# A nanobody at the surface of FlbT

The starting design is a nanobody that lays its three binding loops across a largely helical face of the flagellar biosynthesis repressor FlbT from Rhodospirillales. Every structure and binding outcome here is computed rather than measured.

Target: MPLRLKLKPQEKIVIGNTVIENGSKSATFLIHSKSIILREKDIMQEEQANSPAKRIYYVSLLMYLSGSPEESKVHHPAFRELTRQFQEACPTPRAIELISIIGTRIFNEDFYGALKSARSLIEYEEKVLSEATKG

Starting nanobody: EVQLAESGGGLVEPGGSLRLSCAASGRNISLHTTGWGRQAPGKQRELVATIFSFGVTSYVDSVKGRFTISRDNAKNTVYLQMNSLKPEDTAVYYCNANRIRLDHVRLSSWGQGTQVTVSS

Predicted starting complex, target first:
Amino acid sequence: MPLRLKLKPQEKIVIGNTVIENGSKSATFLIHSKSIILREKDIMQEEQANSPAKRIYYVSLLMYLSGSPEESKVHHPAFRELTRQFQEACPTPRAIELISIIGTRIFNEDFYGALKSARSLIEYEEKVLSEATKG
Amino acid sequence: EVQLAESGGGLVEPGGSLRLSCAASGRNISLHTTGWGRQAPGKQRELVATIFSFGVTSYVDSVKGRFTISRDNAKNTVYLQMNSLKPEDTAVYYCNANRIRLDHVRLSSWGQGTQVTVSS
Repeated sequence: MPLRLKLKPQEKIVIGNTVIENGSKSATFLIHSKSIILREKDIMQEEQANSPAKRIYYVSLLMYLSGSPEESKVHHPAFRELTRQFQEACPTPRAIELISIIGTRIFNEDFYGALKSARSLIEYEEKVLSEATKG
Repeated sequence: EVQLAESGGGLVEPGGSLRLSCAASGRNISLHTTGWGRQAPGKQRELVATIFSFGVTSYVDSVKGRFTISRDNAKNTVYLQMNSLKPEDTAVYYCNANRIRLDHVRLSSWGQGTQVTVSS
């Protein structure tokens, strides 16, 4: 099935190894082949990865943007270390579940799905920290 | 664009130590994920150590406890301290830097490499 991609006016998007910028009007495309597709808002720079969950997101993003399974595998040790650190700090059943989903998706080369799951981990982390300050 | 220049390789006896340096130029590497890879004859390049700006390091099992990666952002330099060297560590060692940029999908740079040979 092709992916339907709608771009807002002047929206930037990553497709493959290229960044495109839409013109002055909304546009819709059908993407018929698998490709890296990532909205500008999903890009995280290293300095923005200022929490354990954001660091897991960042390493997953590096894997997605690597362009080959062989290149993405070089980041597996960092992913394992970061998830180990998170689980030590937050050994809840929900955290274990989310990390397992991220890891399974990375193993299956579903890197965009892994990013979505890593965003859920960021949201969970924010909830846990908010609850820890109620006191 | 980042240019990477490795140094510090050489011939060493088993059990010895070497310190590799990687001088970066062209760009400040403080926002890069940096690391060291190696390629032995007839094998694919493998990343053996990684360091992030947020202080996380990781190592492949074969070097864990023997190798230490570090970074000096003021000198724009990455180091690899290699202790208890084994013949199996013989390889060309490459410095690596990666960055994600909003106007480019990713930048990944490797240096030219420095030879490390461990033999008696």

Numbering runs sequentially along each chain, and mutations are always in the binder. Its CDR1 and CDR2 meet at target Glu46, with CDR2 extending toward target Ala78 and Leu82. CDR3 covers target Ile43, Leu61 and Leu65. Each variant is built on the baseline, the best design so far, and compared with it.

## CDR2 and the target's helices

Q: Binder Phe54 rests against target Glu46, Ala49 and Arg55, while Thr57 grazes target Glu81. Does mutating phenylalanine 54 to lysine and threonine 57 to glycine strengthen binding?

A: No, predicted binding weakens. Neither new residue holds a contact, and the nanobody shifts. A flexible, charged chain probably cannot replace the ring's broad packing surface.

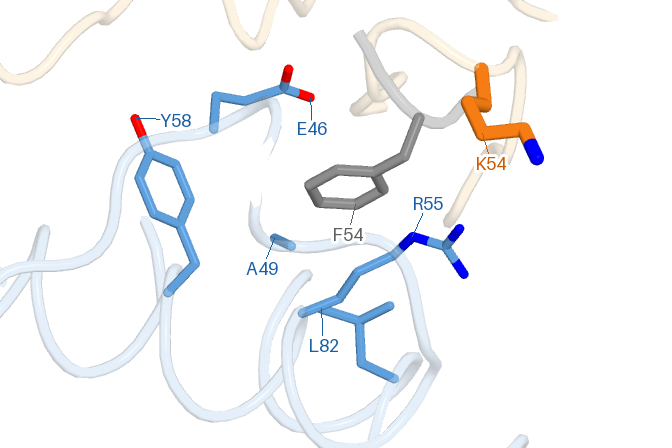
Phenylalanine 54 to lysine, with the old side chain gray, the new one orange, and target residues including Glu46, Ala49 and Arg55 blue. These views use one predicted model apiece and draw its polar contacts as dashes; the text follows the consensus of the predictions, so the two can differ.

Q: Binder Ser58 touches target Pro77 and Ala78, and Arg101 has no lasting partner. What would you expect from serine 58 to valine with arginine 101 to serine?

A: Stronger binding is predicted, and this becomes the baseline. Val58 also reaches target Glu81, binder Val60 meets target Pro77, and Ser101 stays free. Valine's extra nonpolar surface may help, though either mutation could contribute.

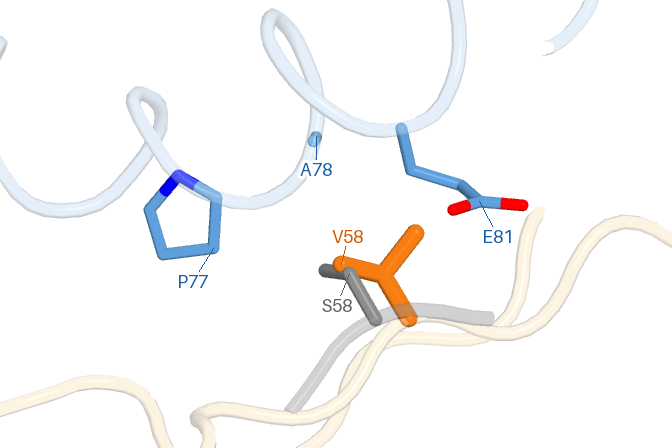
Serine 58 to valine beside target Pro77, Ala78 and Glu81.

Q: Binder Phe54 lies on target Glu46, Ala49 and Arg55, and Val56 on target Leu82. How would a variant carrying phenylalanine 54 to serine and valine 56 to asparagine fare?

A: Worse, by prediction. Ser54 only brushes target Arg55, and Asn56 settles against that arginine too. These small polar residues probably give up useful packing.

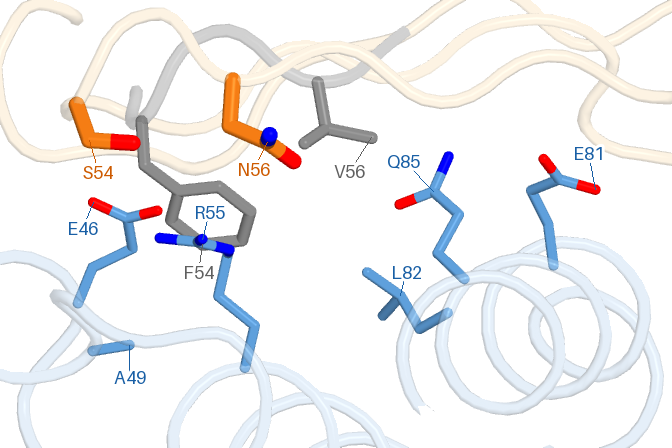
Phenylalanine 54 to serine and valine 56 to asparagine near target Glu46, Arg55 and Leu82.

Q: Binder Ser53 hydrogen-bonds to target Glu46, which Phe54 also touches. Would skipping serine 53 to asparagine with phenylalanine 54 to tryptophan mean missing a better binder?

A: No, modelled binding declines. Trp54 keeps the ring's contacts and adds target Tyr58, but Asn53 lacks serine's side-chain hydrogen bond, and binder Arg99 releases target Gln45 and Glu47. The polar losses may outweigh the added packing.

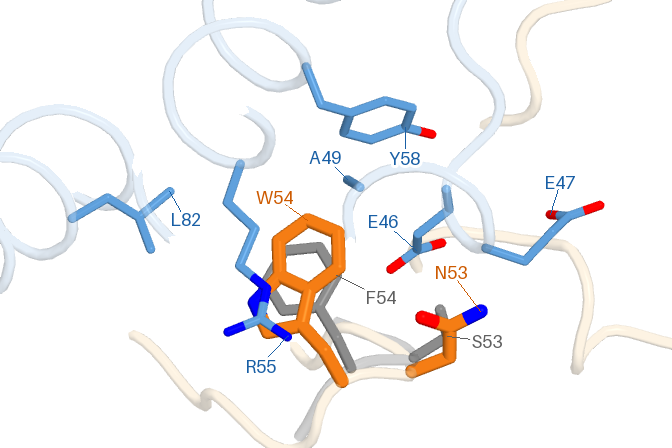
Serine 53 to asparagine and phenylalanine 54 to tryptophan near target Glu46, Arg55 and Tyr58.

Q: Binder Phe54 sits against target Glu46, Ala49 and Arg55, whereas Leu107 has no stable contact. Would phenylalanine 54 to tyrosine with leucine 107 to isoleucine raise or lower binding?

A: Lower it sharply, the prediction says. Tyr54 leaves the ring's old partners to touch target Asn50 and hydrogen-bond to the target's Glu47 backbone. Binder Phe52 loses target Tyr58 and Ala78, while Ile107 remains free. Accommodating the hydroxyl may pull CDR2 out of place.

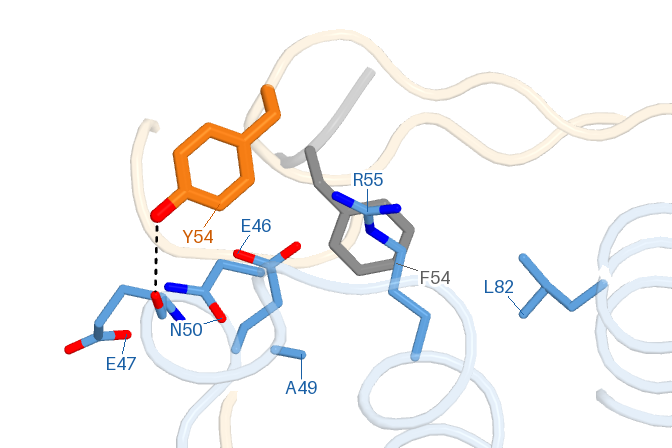
Phenylalanine 54 to tyrosine near target Glu46, Glu47 and Asn50.

Q: Binder Thr33 hydrogen-bonds to target Glu46 through backbone and side chain, and Phe54 leans on the same glutamate. Does threonine 33 to alanine with phenylalanine 54 to tryptophan bring stronger binding?

A: No, computed binding weakens. Ala33 keeps only the backbone bond, and Trp54 trades target Ala49 for Tyr58. The missing hydroxyl, the larger ring or both could be responsible.

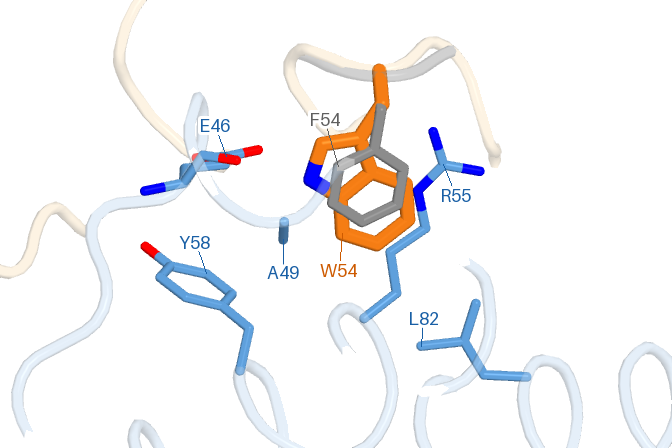
Phenylalanine 54 to tryptophan near target Glu46, Arg55 and Tyr58.

## CDR3 and the leucine patch

Q: Binder Asp103 and His104 make no steady contact with FlbT. What, if anything, should aspartate 103 to glutamate with histidine 104 to aspartate do?

A: They strengthen predicted binding and are carried forward. Both new residues merely graze target Val19, which explains little. The effect may be indirect, since binder Asn98 now touches target Leu62 and binder Ser108 hydrogen-bonds to target Glu71.

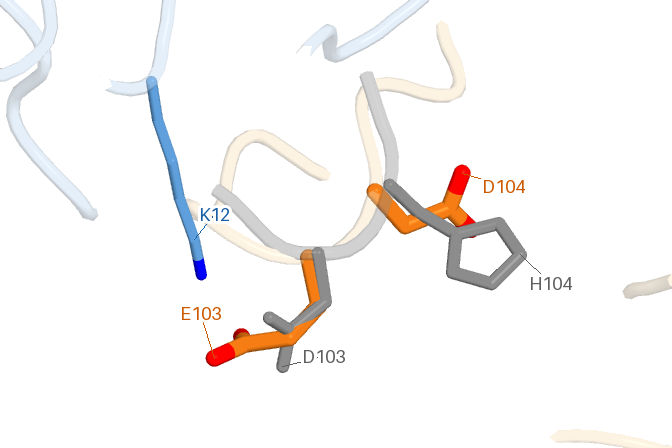
Aspartate 103 to glutamate and histidine 104 to aspartate, with target Lys12.

Q: Binder Ile100 nestles among target Tyr58, Leu61, Leu62 and Leu65, and Ser108 bonds to target Glu71. How would isoleucine 100 to alanine with serine 108 to arginine compare with the baseline?

A: It is predicted to be far worse. Ala100 retains only target Leu61. Arg108 forms a salt bridge with target Glu71 and hydrogen bonds to target Ser66 and His75, but these apparently cannot repay the lost hydrophobic packing.

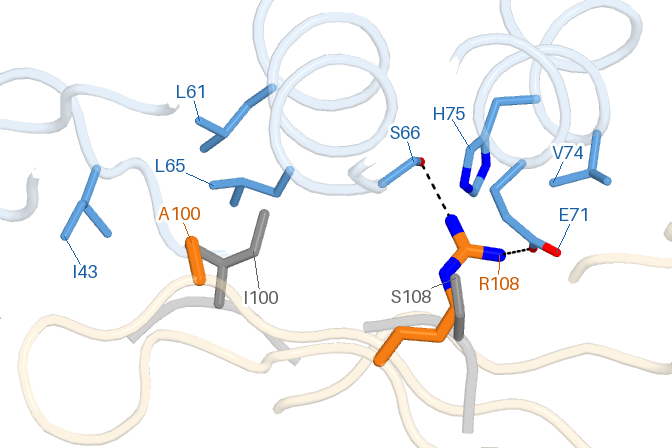
Isoleucine 100 to alanine and serine 108 to arginine near target Leu61, Leu65 and Glu71.

Q: Binder Ile100 covers that same patch, and Ser101 now touches target Gln45. Would leaving out isoleucine 100 to leucine with serine 101 to aspartate cost us a better binder?

A: No, predicted binding falls steeply. Leu100 keeps target Leu65 but exchanges its other partners for target Ile43 and a backbone hydrogen bond to target Gln45. Asp101 holds no contact. Leucine is the same size as isoleucine, so branching may matter, as may the added charge.

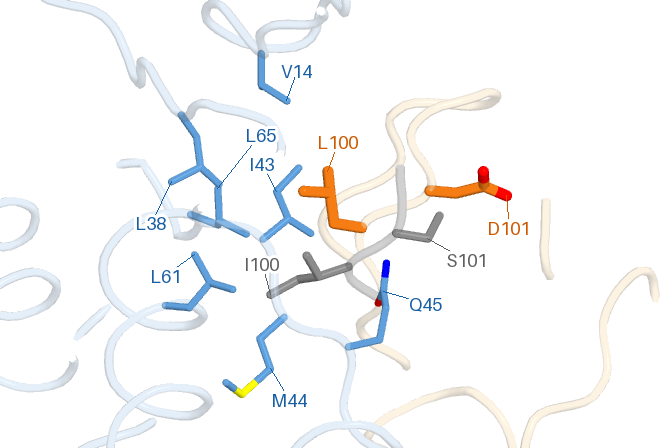
Isoleucine 100 to leucine and serine 101 to aspartate near target Ile43, Gln45 and Leu65.

Q: Binder Ser53 bonds to target Glu46, and Asn98 touches target Leu62. Should serine 53 to lysine with asparagine 98 to leucine raise or lower binding?

A: Lower it, according to the model. Lys53 keeps the backbone bond but loses the side-chain one, and forms no salt bridge. Leu98 only skims target Leu62 and His75. A short hydroxyl seems to suit this glutamate better than a long, oppositely charged chain.

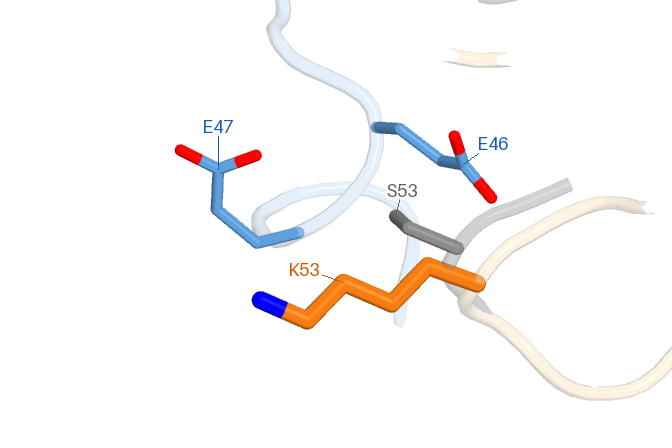
Serine 53 to lysine beside target Glu46 and Glu47.

Q: Binder Asn98 meets target Leu62, and Leu102 lies against target Glu40 and Ile43. Does asparagine 98 to isoleucine with leucine 102 to arginine strengthen binding?

A: Yes, predicted binding improves, giving a new baseline. Both positions keep their partners, Arg102 adds a hydrogen bond from its backbone to target Gln45, and binder Phe52 gains target Leu62. Isoleucine plausibly suits a leucine neighbour and arginine an acidic one, but their contributions cannot be separated.

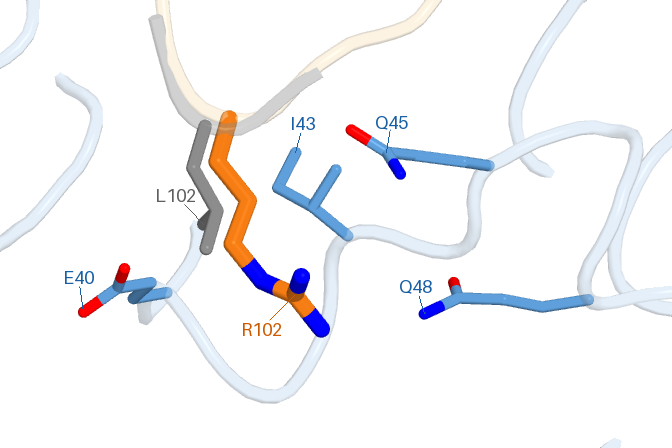
Leucine 102 to arginine near target Glu40, Ile43 and Gln45.

## The hydrogen bonds around target Gln45 and Glu46

Q: Binder Thr33 now bonds to target Glu46 and Tyr58, while Phe54 contacts target Glu46, Ala49 and Arg55. What do you expect of threonine 33 to tyrosine with phenylalanine 54 to lysine?

A: Much weaker binding is predicted. The nanobody shifts, and neither new residue keeps a stable contact. Tyrosine is probably too bulky for threonine's place, compounding the loss of the ring at 54.

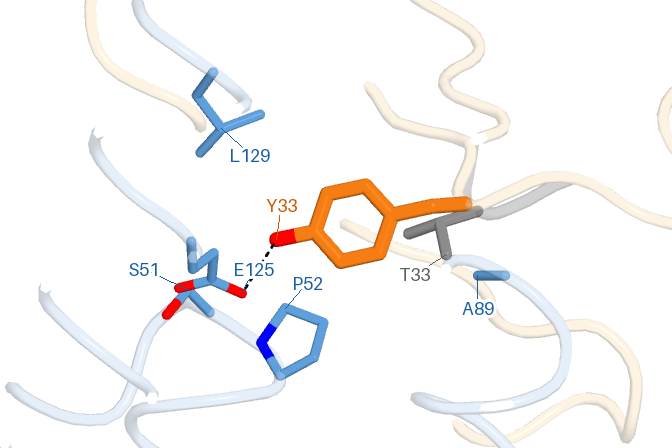
Threonine 33 to tyrosine, with the old binder laid onto the new pose, near target Ser51, Pro52 and Glu125.

Q: Binder Thr33 bonds to target Glu46 and Tyr58, and Arg102 engages target Glu40, Ile43 and Gln45. How would threonine 33 to lysine with arginine 102 to asparagine fare?

A: Worse than the baseline, as modelled. Lys33 touches target Leu62 but loses threonine's side-chain bonds, and Asn102 scarcely reaches arginine's partners. Either loss could explain the decline.

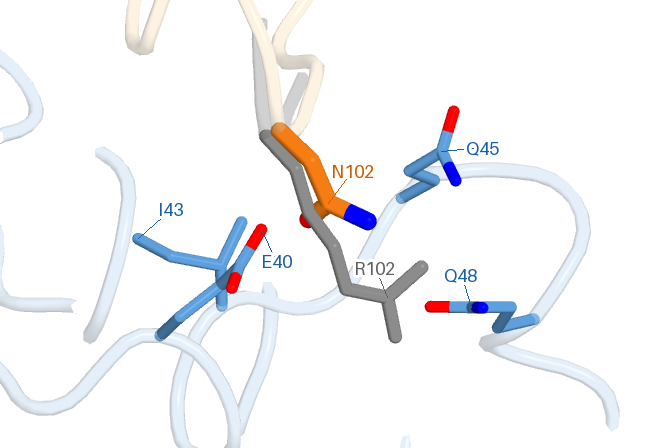
Arginine 102 to asparagine near target Glu40, Ile43 and Gln45.

Q: Binder Ser53 bonds to target Glu46, and Arg106 lies along target Leu65 and Ser66. Would dropping serine 53 to histidine with arginine 106 to tryptophan mean overlooking an improvement?

A: No, computed binding is far weaker. Trp106 contacts target Leu62 and Leu65. His53 now bonds to the backbone of target Glu46, while binder Thr33 loses its bonds to that residue and binder Phe52 its packing there. Histidine's bulk may disrupt this network.

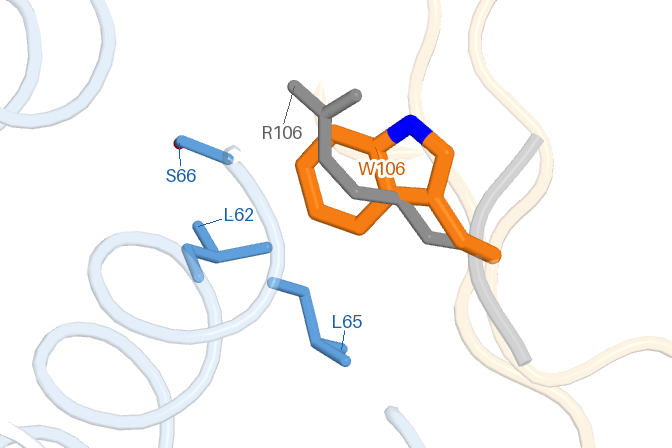
Arginine 106 to tryptophan beside target Leu62, Leu65 and Ser66.

## Binder Phe52 and the CDR3 contacts

Q: Binder Phe52 sits among target Glu46, Tyr58, Val59, Leu62 and Ala78, and Ile100 against target Tyr58, Leu62 and Leu65. Would phenylalanine 52 to threonine with isoleucine 100 to valine raise or lower binding?

A: A large drop is predicted. Thr52 only grazes target Glu46. Val100 trades target Leu62 for Leu61 and adds a backbone bond to target Tyr58. Since valine stays engaged, the missing ring seems the likelier cause.

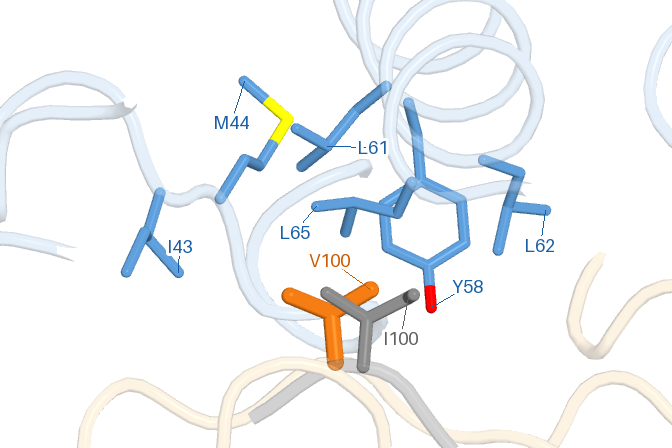
Isoleucine 100 to valine among target Tyr58, Leu61, Leu62 and Leu65.

Q: Binder Phe52 fills that same site, and Val105 touches target Val14 and Leu65. Does phenylalanine 52 to leucine with valine 105 to tryptophan improve binding?

A: No, modelled binding weakens greatly. Leu52 retains only target Tyr58, and Trp105 swaps target Leu65 for Val19. Hydrophobicity at 52 may be insufficient without the ring's reach.

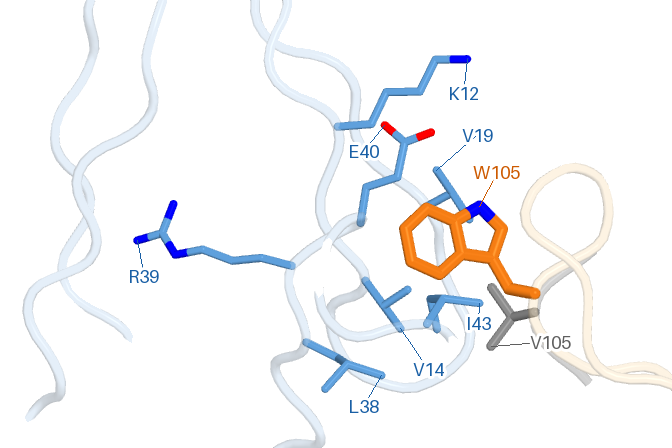
Valine 105 to tryptophan near target Val14, Val19 and Ile43.

Q: Binder Phe52 spans from target Glu46 to Ala78, and Arg102 meets target Glu40, Ile43 and Gln45. What should phenylalanine 52 to asparagine with arginine 102 to glutamine do?

A: They weaken predicted binding severely. Asn52 just brushes target Glu46 and Arg55, and Gln102 keeps its packing but loses the bond to target Gln45. Binder Thr33 and Ser53 also lose hydrogen bonds, suggesting that the ring helps position its neighbours.

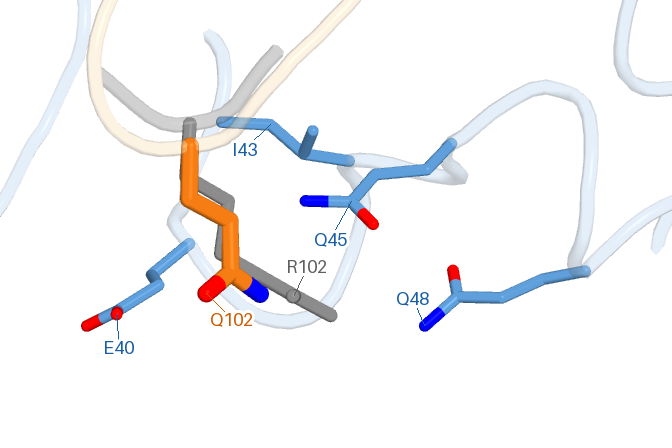
Arginine 102 to glutamine near target Glu40, Ile43 and Gln45.

## The whole interface

The best design carries Val58, Ile98, Ser101, Arg102, Glu103 and Asp104. It is predicted to bind far better than the start, with a confidently modelled interface.

Its sequence: EVQLAESGGGLVEPGGSLRLSCAASGRNISLHTTGWGRQAPGKQRELVATIFSFGVTVYVDSVKGRFTISRDNAKNTVYLQMNSLKPEDTAVYYCNAIRISREDVRLSSWGQGTQVTVSS

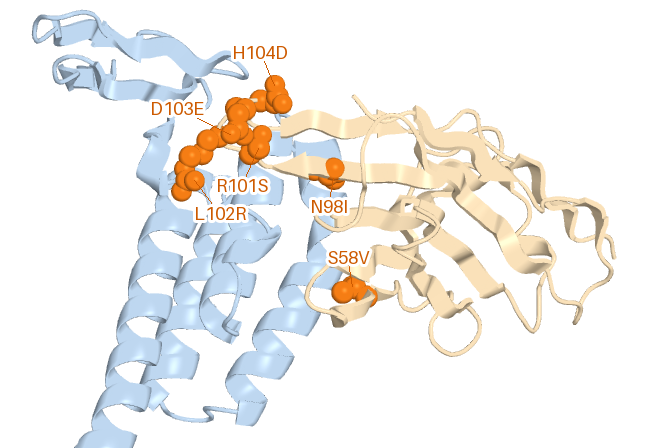
The final complex, with the target pale blue, the binder pale orange and side chains that differ from the start as orange spheres.

Because mutations come in pairs, preferences at single positions are inferences. The predictions favor a binder with phenylalanine at 52 and 54, and isoleucine at 100 against target Tyr58, Leu62 and Leu65. They also favor small hydroxyl side chains, Thr33 and Ser53, bonded to target Glu46. Around this core, the better variants carry branched nonpolar residues at binder positions 58 and 98, arginine at 102, and acidic residues at 103 and 104.

The predictions argue against replacing either phenylalanine, even with a related side chain, against shrinking or reshaping binder Ile100, and against trading the hydroxyls at 33 and 53 for bulk or charge.